Mutating a minibinder against a tetratricopeptide repeat protein

The target was a tetratricopeptide repeat protein from Leptospiraceae.

Target sequence: MSSNSLQAQLDLAKQFFRIGDLDRAEYHTRAFLEMNENEEAYFYLGLIQNSQNKWDEALISYYKAVSINHDYGNPCNEIGVLLLRMGKDKEAIYWLKKSVRCTQNDAPHISFFNLATLYKLWNRPERSLQYLHKAMEIKKDFPEAWKMWDELKKDKNESTNAN

Starting binder sequence: NIMEELKKKVREYVKTLSDEELEKFHDDVHDELHEKVLKLGKPAPEEELKYIDFLLAAYMISLIEIKKRKEEK

Structure prediction before any mutation:
């Protein structure tokens, strides 16, 4: 199979994923991987499996993506989010921190926002605000981050006033 | 070949485990994956990558057995 035909197969898998056809997305991603071990394809397989609520399988795919390219931040972020859902907060934070240090990360503001969310849940609002600030520096149009910022500032003011 | 022999041994081993032991094995494999992949060097040594591939297989094998037992109940 030519390199153009192989890339077209992966591009087709991404298109099926975007429209929510998870069965076709999975088929074409796996067909690509039979011919070419590739970190992006494993990342997409993880995304597909996560959308299917196959969390353990998604972890396998994300871990494989990172093992191929450990400077690939996108699967690191997804590992962190998935581990949070599984109640493994301490492991999750290492992956989220790794994701923001990776040079290949398409959405580092999301990784910073996830860190802010985690510290907010841990009742560490000052650390949460620090990560939130980093997220908003990267992407100014980030309504979820601004909403969380306002909530944290309001709670801090109320706590200070009560004392 | 060596990898397929190891996978066969893991498949046989997990069938000998109680439900509680199987869940612990699955969790232990994940803990090892977390450590090894998180600390993977650059460049990654080939032997470490082979070990990670084994751990990924063991994680999947234990998962399949867990799901099989749940379906039988």
């Amino acid at each position: 199979m030519s390199s153009n035909s192989l890339q077209a197969q992966l591009d087709l898998a991404k298109q099926f994923f975007r429209i929510g056809d998870l069965d076709r997305a999975e088929y074409h991603t796996r067909a690509f991987l039979e011919m070419n071990e590739n970190e992006e394809a494993y990342f997409y397989l993880g995304l597909i499996q996560n959308s299917q609520n196959k969390w353990d399988e998604a972890l396998i795919s994300y871990y494989k993506a990172v093992s191929i390219n450990h400077d690939y931040g996108n699967p690191c972020n997804e590992i962190g989010v998935l581990l949070l859902r599984m109640g493994k907060d301490k492991e999750a934070i290492y992956w989220l921190k790794k994701s923001v240090r990776c040079t290949q990360n398409d959405a580092p503001h999301i990784s910073f926002f996830n860190l802010a969310t985690l510290y907010k849940l841990w009742n560490r609002p000052e650390r949460s605000l620090q990560y939130l600030h980093k997220a908003m520096e990267i992407k100014k149009d980030f309504p979820e981050a601004w909403k969380m910022w306002d909530e944290l500032k309001k709670d801090k003011n109320e706590s200070t006033n009560a004392n | 070949n060596i990898m397929e022999e190891l996978k066969k041994k893991v498949r046989e081993y997990v069938k000998t485990l109680s439900d509680e032991e199987l869940e612990k094995f699955h969790d232990d494999v994940h803990d090892e994956l977390h450590e090894k992949v998180l600390k993977l060097g650059k460049p990654a040594p080939e032997e470490e990558l082979k070990y990670i591939d084994f751990l990924l297989a063991a994680y999947m094998i234990s998962l399949i057995e867990i799901k099989k037992r749940k379906e039988e109940k």

The structures and binding effects described here may be plausible, but all were computed and none was measured.

The first mutant was V37L + K42Y. On the binder's second helix, V37 rested against target Y63, V66 and W95, while K42, in the following loop, touched target H70. Predicted binding was weaker, and the starting design was retained. No reliable pose emerged. Leucine may have crowded the valine's site, though tyrosine could equally have been responsible.

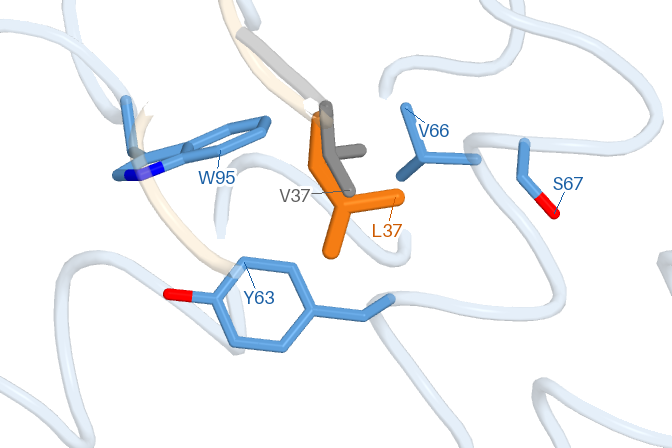
V37L overlaid on the earlier pose near target Y63, V66 and W95, with the old side chain gray, the new one orange and target residues blue. Throughout, dashed lines are the polar contacts of just the one model drawn; a bond that most other predictions lack is treated as absent in the text.

L56->W + L63->H changed the binder's third helix, where L56 lay against target I60 and K64, and L63 against target D56 and E57. The pair was expected to hurt and was dropped. The placement of the binder became uncertain, perhaps because neither ring could reproduce a leucine's fit.

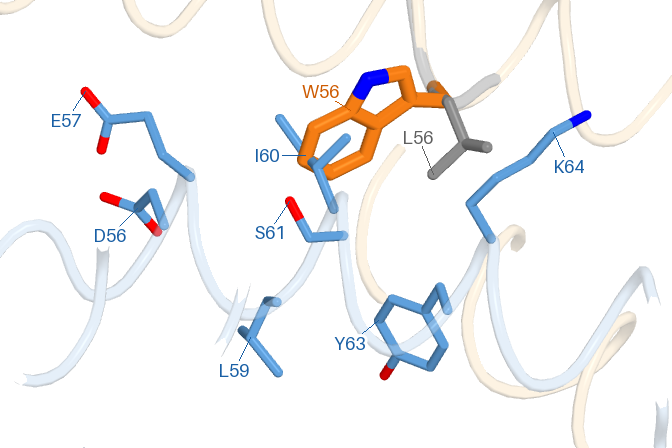
L56->W overlaid on the earlier pose near target I60, Y63 and K64.

L38->M altered a second-helix leucine nestled against target Y94, W95 and K98. It was predicted to diminish binding and was not kept. The model gave no dependable pose. Methionine is also hydrophobic, but its flexible, unbranched chain may have filled this aromatic site less well.

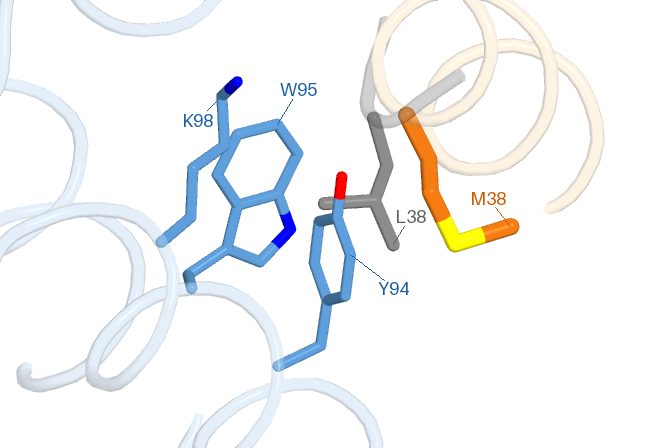
L38->M beside target Y94, W95 and K98.

H34->S replaced a second-helix histidine that touched target E91 and hydrogen-bonded to target W95. This was predicted to boost binding, making it the best design so far. Serine kept the bond to W95 and added one to target Y63, while binder H30 and D31 reached target K88, the latter through a salt bridge. The smaller side chain probably let the helix settle more closely.

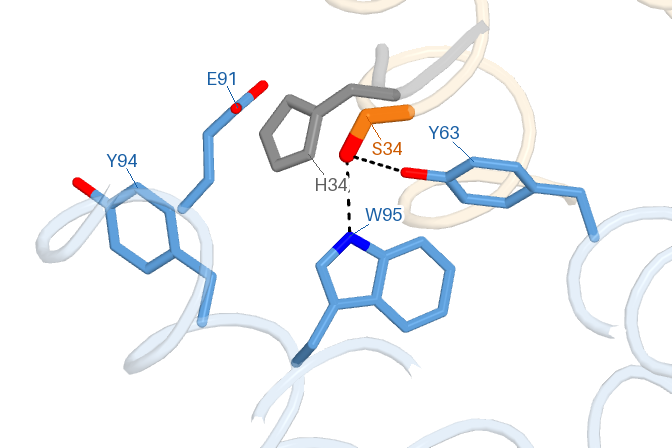
H34->S among target Y63, E91 and W95.

H26->K + H30->Q lay on the same helix. H26 only grazed target D56, whereas H30 hydrogen-bonded to target Y63 and touched target K88. Predicted binding was stronger, and both mutations were carried forward. K26 formed a salt bridge with D56, and Q30 hydrogen-bonded to Y63 and K88. Binder S34 gained a bond to target E91, although binder K67 lost its salt bridge to target E57. Better polar pairing plausibly explained the gain, but neither mutation could be credited alone.

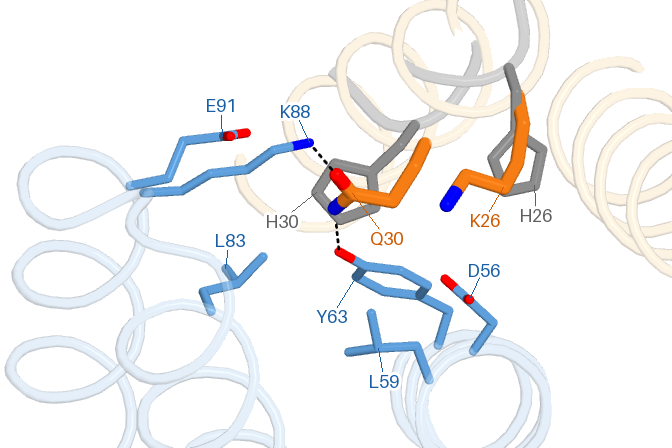
H26->K + H30->Q with target D56, Y63 and K88.

L56->F put an aromatic ring in place of the leucine lying on target I60 and K64. The mutant scored far below the best design so far and was discarded. Phenylalanine kept those neighbors and reached target Y63, but the salt bridge from binder D53 to K64 disappeared. The extra bulk may have disturbed the seating of the third helix.

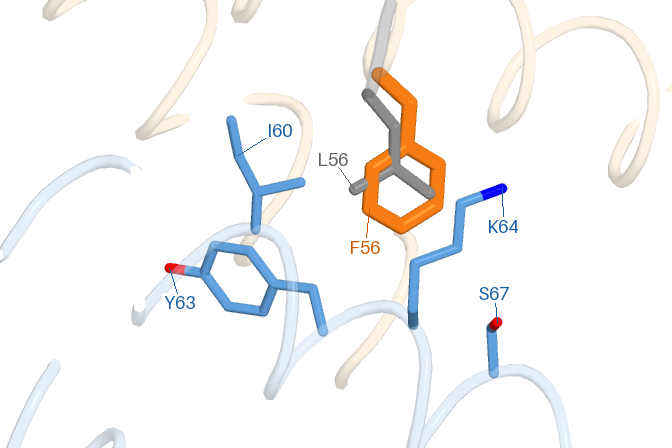
L56->F beside target I60, Y63 and K64.

V37->G removed the binder side chain that met target Y63, V66 and W95. It was predicted to be strongly deleterious, so valine stayed. No convincing pose was found. Glycine probably left a gap in this hydrophobic cluster and may also have loosened the helix.

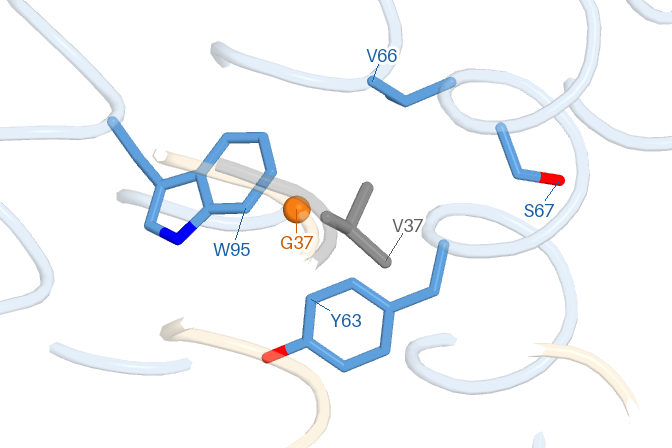
V37->G overlaid on the earlier pose near target Y63, V66 and W95.

D31->E lengthened a second-helix acid that formed a salt bridge with target K88 but sat near the like charge of target E91. The change was expected to help and was adopted. E31 lacked the salt bridge and scarcely met E91. Reduced repulsion, or glutamate's greater preference for helices, may have outweighed the lost ion pair.

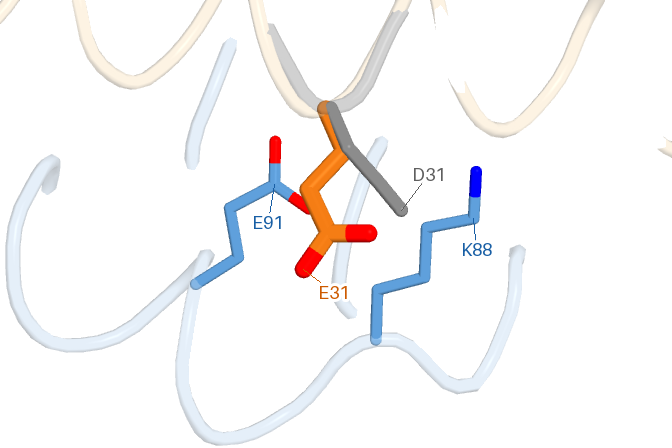
D31->E near target K88 and E91.

K26->Q + Q30->L changed the binder lysine paired with target D56 and the glutamine that by now hydrogen-bonded to target Y63, K88 and E91. Predicted binding was much weaker, and the pair was rejected. The complex could not be modelled with confidence. Glutamine lacks lysine's charge and a leucine side chain cannot hydrogen-bond, so either loss may have mattered.

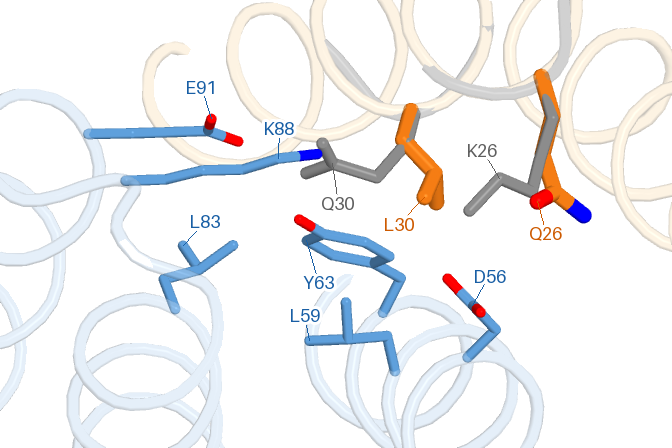
K26->Q + Q30->L overlaid on the earlier pose near target D56, Y63, K88 and E91.

L56->F was tried in the binder that now carried E31, with the leucine still against target I60 and K64. It was predicted to diminish binding sharply and was left out. No trustworthy pose resulted, consistent with a site poorly shaped for a ring.

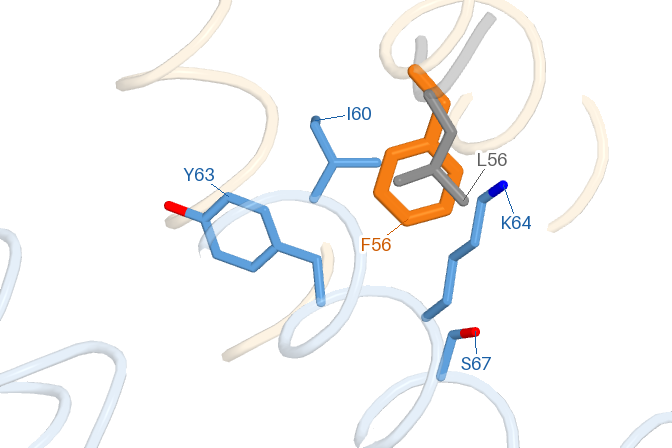
L56->F with target I60, Y63 and K64.

K26->A + L56->M replaced the binder's partner for target D56 and its leucine on target I60 and K64. This mutant was expected to hurt badly and was set aside. Its position on the target was unresolved. Alanine could not form the salt bridge, which left the effect of methionine itself unclear.

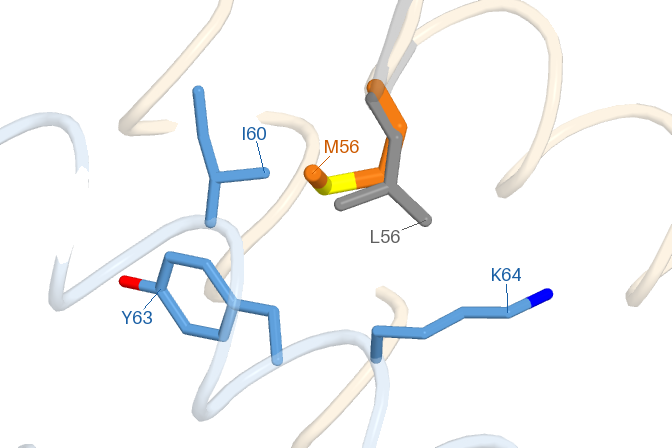
L56->M overlaid on the earlier pose near target I60, Y63 and K64.

L33->I + K42->L changed a second-helix leucine touching target Y63 and the loop lysine beside target H70. The mutant scored well below the best design so far and went no further. It had no well-defined pose. Isoleucine's branch near the backbone may have fitted poorly, or the loop may have needed its charge.

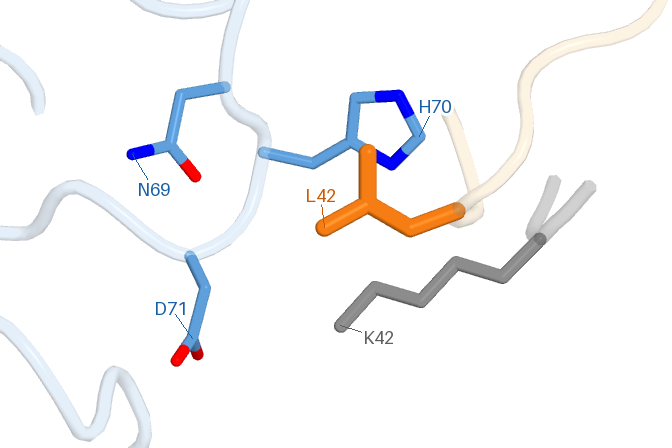
K42->L overlaid on the earlier pose near target H70 and D71.

L33->H + S34->N altered adjacent binder residues, the leucine on target Y63 and the serine hydrogen-bonded to target Y63, E91 and W95. The combination was predicted to be highly deleterious and was abandoned. No credible arrangement emerged. Asparagine, like the original histidine, may have been too large at 34, and a polar ring at 33 may have compounded the problem.

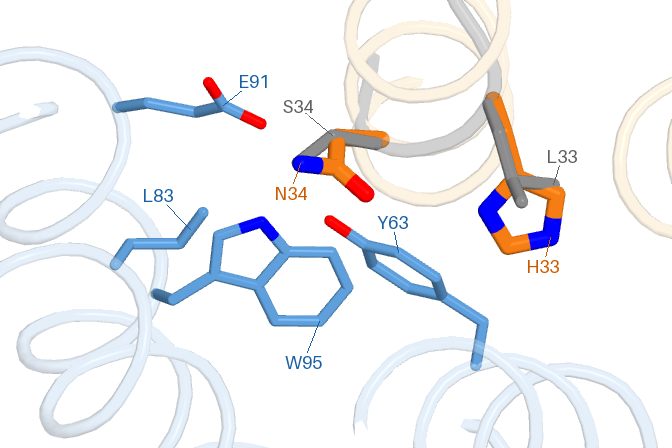
L33->H + S34->N overlaid on the earlier pose near target Y63, E91 and W95.

Q30->N + G41->L shortened the binder glutamine bonded to target Y63, K88 and E91 and enlarged a loop glycine then in marginal contact with target H70. Predicted binding was far weaker, and neither mutation was kept. N30 held only the bond to Y63, binder S34 lost its bonds to Y63 and E91, and L41 made little contact with H70. Asparagine was probably too short to span the network, although losing glycine could also have strained the loop.

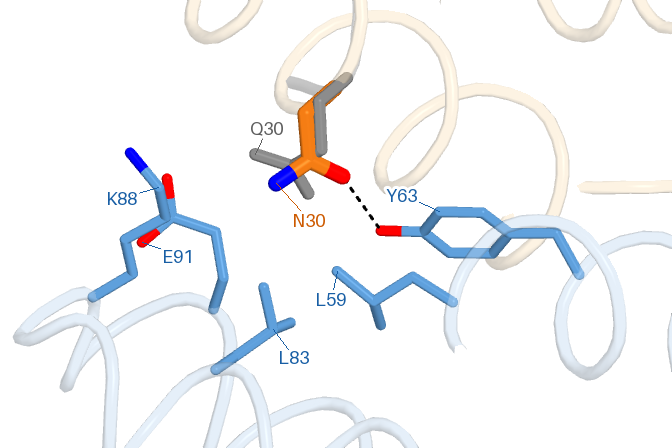
Q30->N near target Y63, K88 and E91.

M60->K + R69->N lay on the binder's third helix, where M60 rested on target I60 and R69 had no lasting target contact. The pair was predicted to be beneficial and became the best design so far. K60 merely brushed I60, and N69 stayed off the interface. These contacts did not explain the gain.

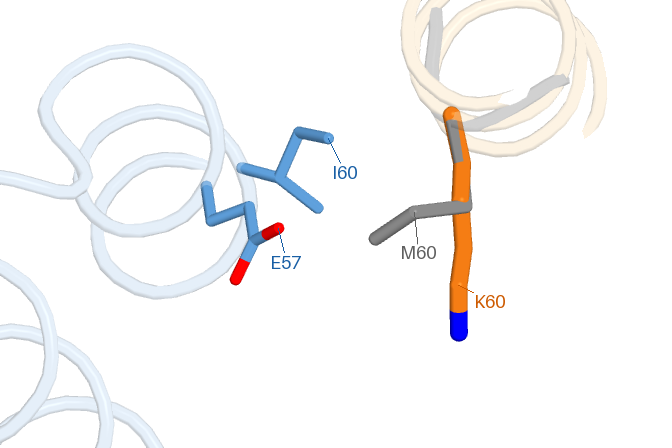
M60->K near target E57 and I60.

L56->F was then made in this updated binder, replacing the leucine against target I60 and K64. It was expected to hurt greatly and was not adopted. The pose was unreliable, suggesting that the change at neighboring binder position 60 had not made room for the ring.

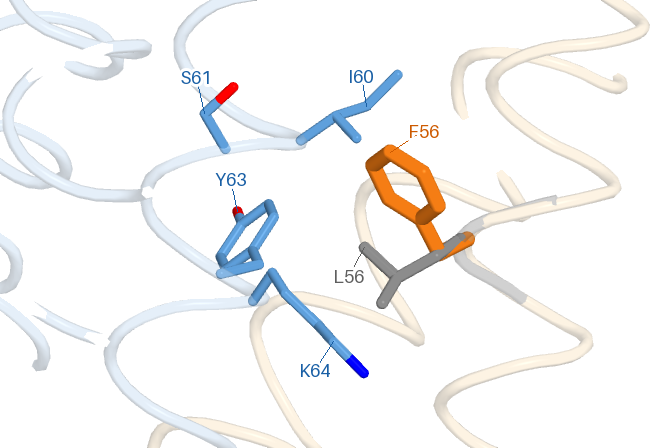
L56->F overlaid on the earlier pose near target I60, Y63 and K64.

I2->K + L56->F combined a first-helix position away from the target with the leucine on target I60 and K64. Predicted binding was considerably weaker, and both were discarded. K2 made no steady contact, while F56 left I60 and lay on target Y63, K64 and S67. Binder V37 lost Y63, S34 lost target E91, and E31 came close to that residue's like charge. Given its behavior alone, phenylalanine was the likely cause, apparently displacing the second helix.

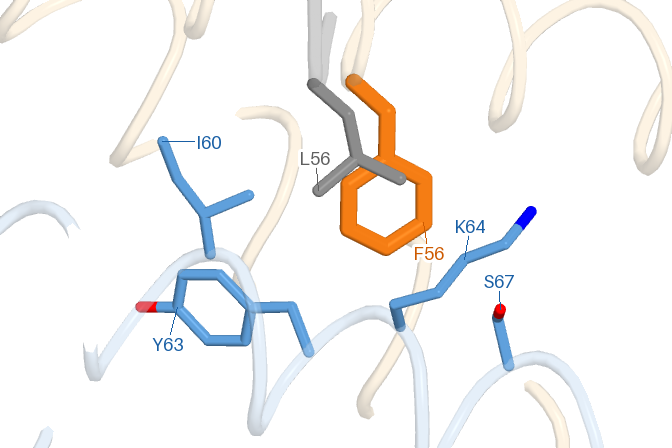
L56->F beside target I60, Y63, K64 and S67.

S62->A + K70->E changed two third-helix binder residues with no persistent target contact. The pair was predicted to be neutral and was not carried forward. Neither new residue engaged the target, which probably explained the indifference.

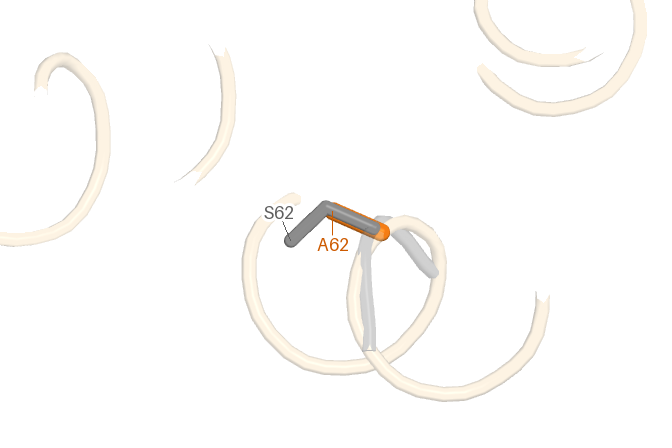
S62->A, with no target residue close enough to be drawn.

The best design overall carried H26->K + H30->Q + D31->E + H34->S + M60->K + R69->N. Its predicted binding was far stronger than that of the starting design, and its interface was modelled with confidence.

Final binder sequence: NIMEELKKKVREYVKTLSDEELEKFKDDVQEELSEKVLKLGKPAPEEELKYIDFLLAAYKISLIEIKKNKEEK

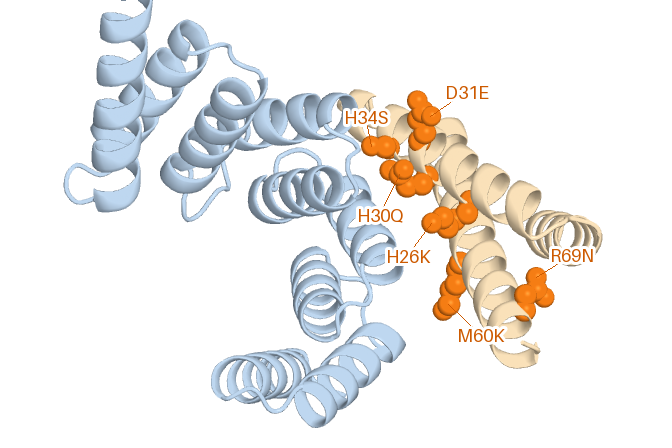
The final complex, with the target pale blue, the binder pale orange and the side chains that differ from the start as orange spheres.

The predictions favored a binder whose second helix brought aliphatic side chains to the target's aromatics: L33 on Y63, V37 among Y63, V66 and W95, and L38 against Y94, W95 and K98. Alongside these they favored a small hydroxyl at binder position 34, bonding to target Y63, E91 and W95, and glutamine at 30, long enough to link target Y63, K88 and E91. Glutamate was preferred to aspartate at binder position 31. On the third helix, binder L56 fitted target I60 and K64, while binder Y59 and L63 covered the area around target D56.

Complementary charges ringed this core in the final model, pairing binder K26, D27, K42 and D53 with target D56, K88, D71 and K64, respectively, and the backbone of binder G41 bonded to target H70. The clearest things to avoid, according to the predictions, were an aromatic ring at binder position 56, glycine at 37 and methionine at 38. Paired mutations also cautioned against removing the charge at 26, shortening the amide at 30 or making it nonpolar, and enlarging the serine at 34.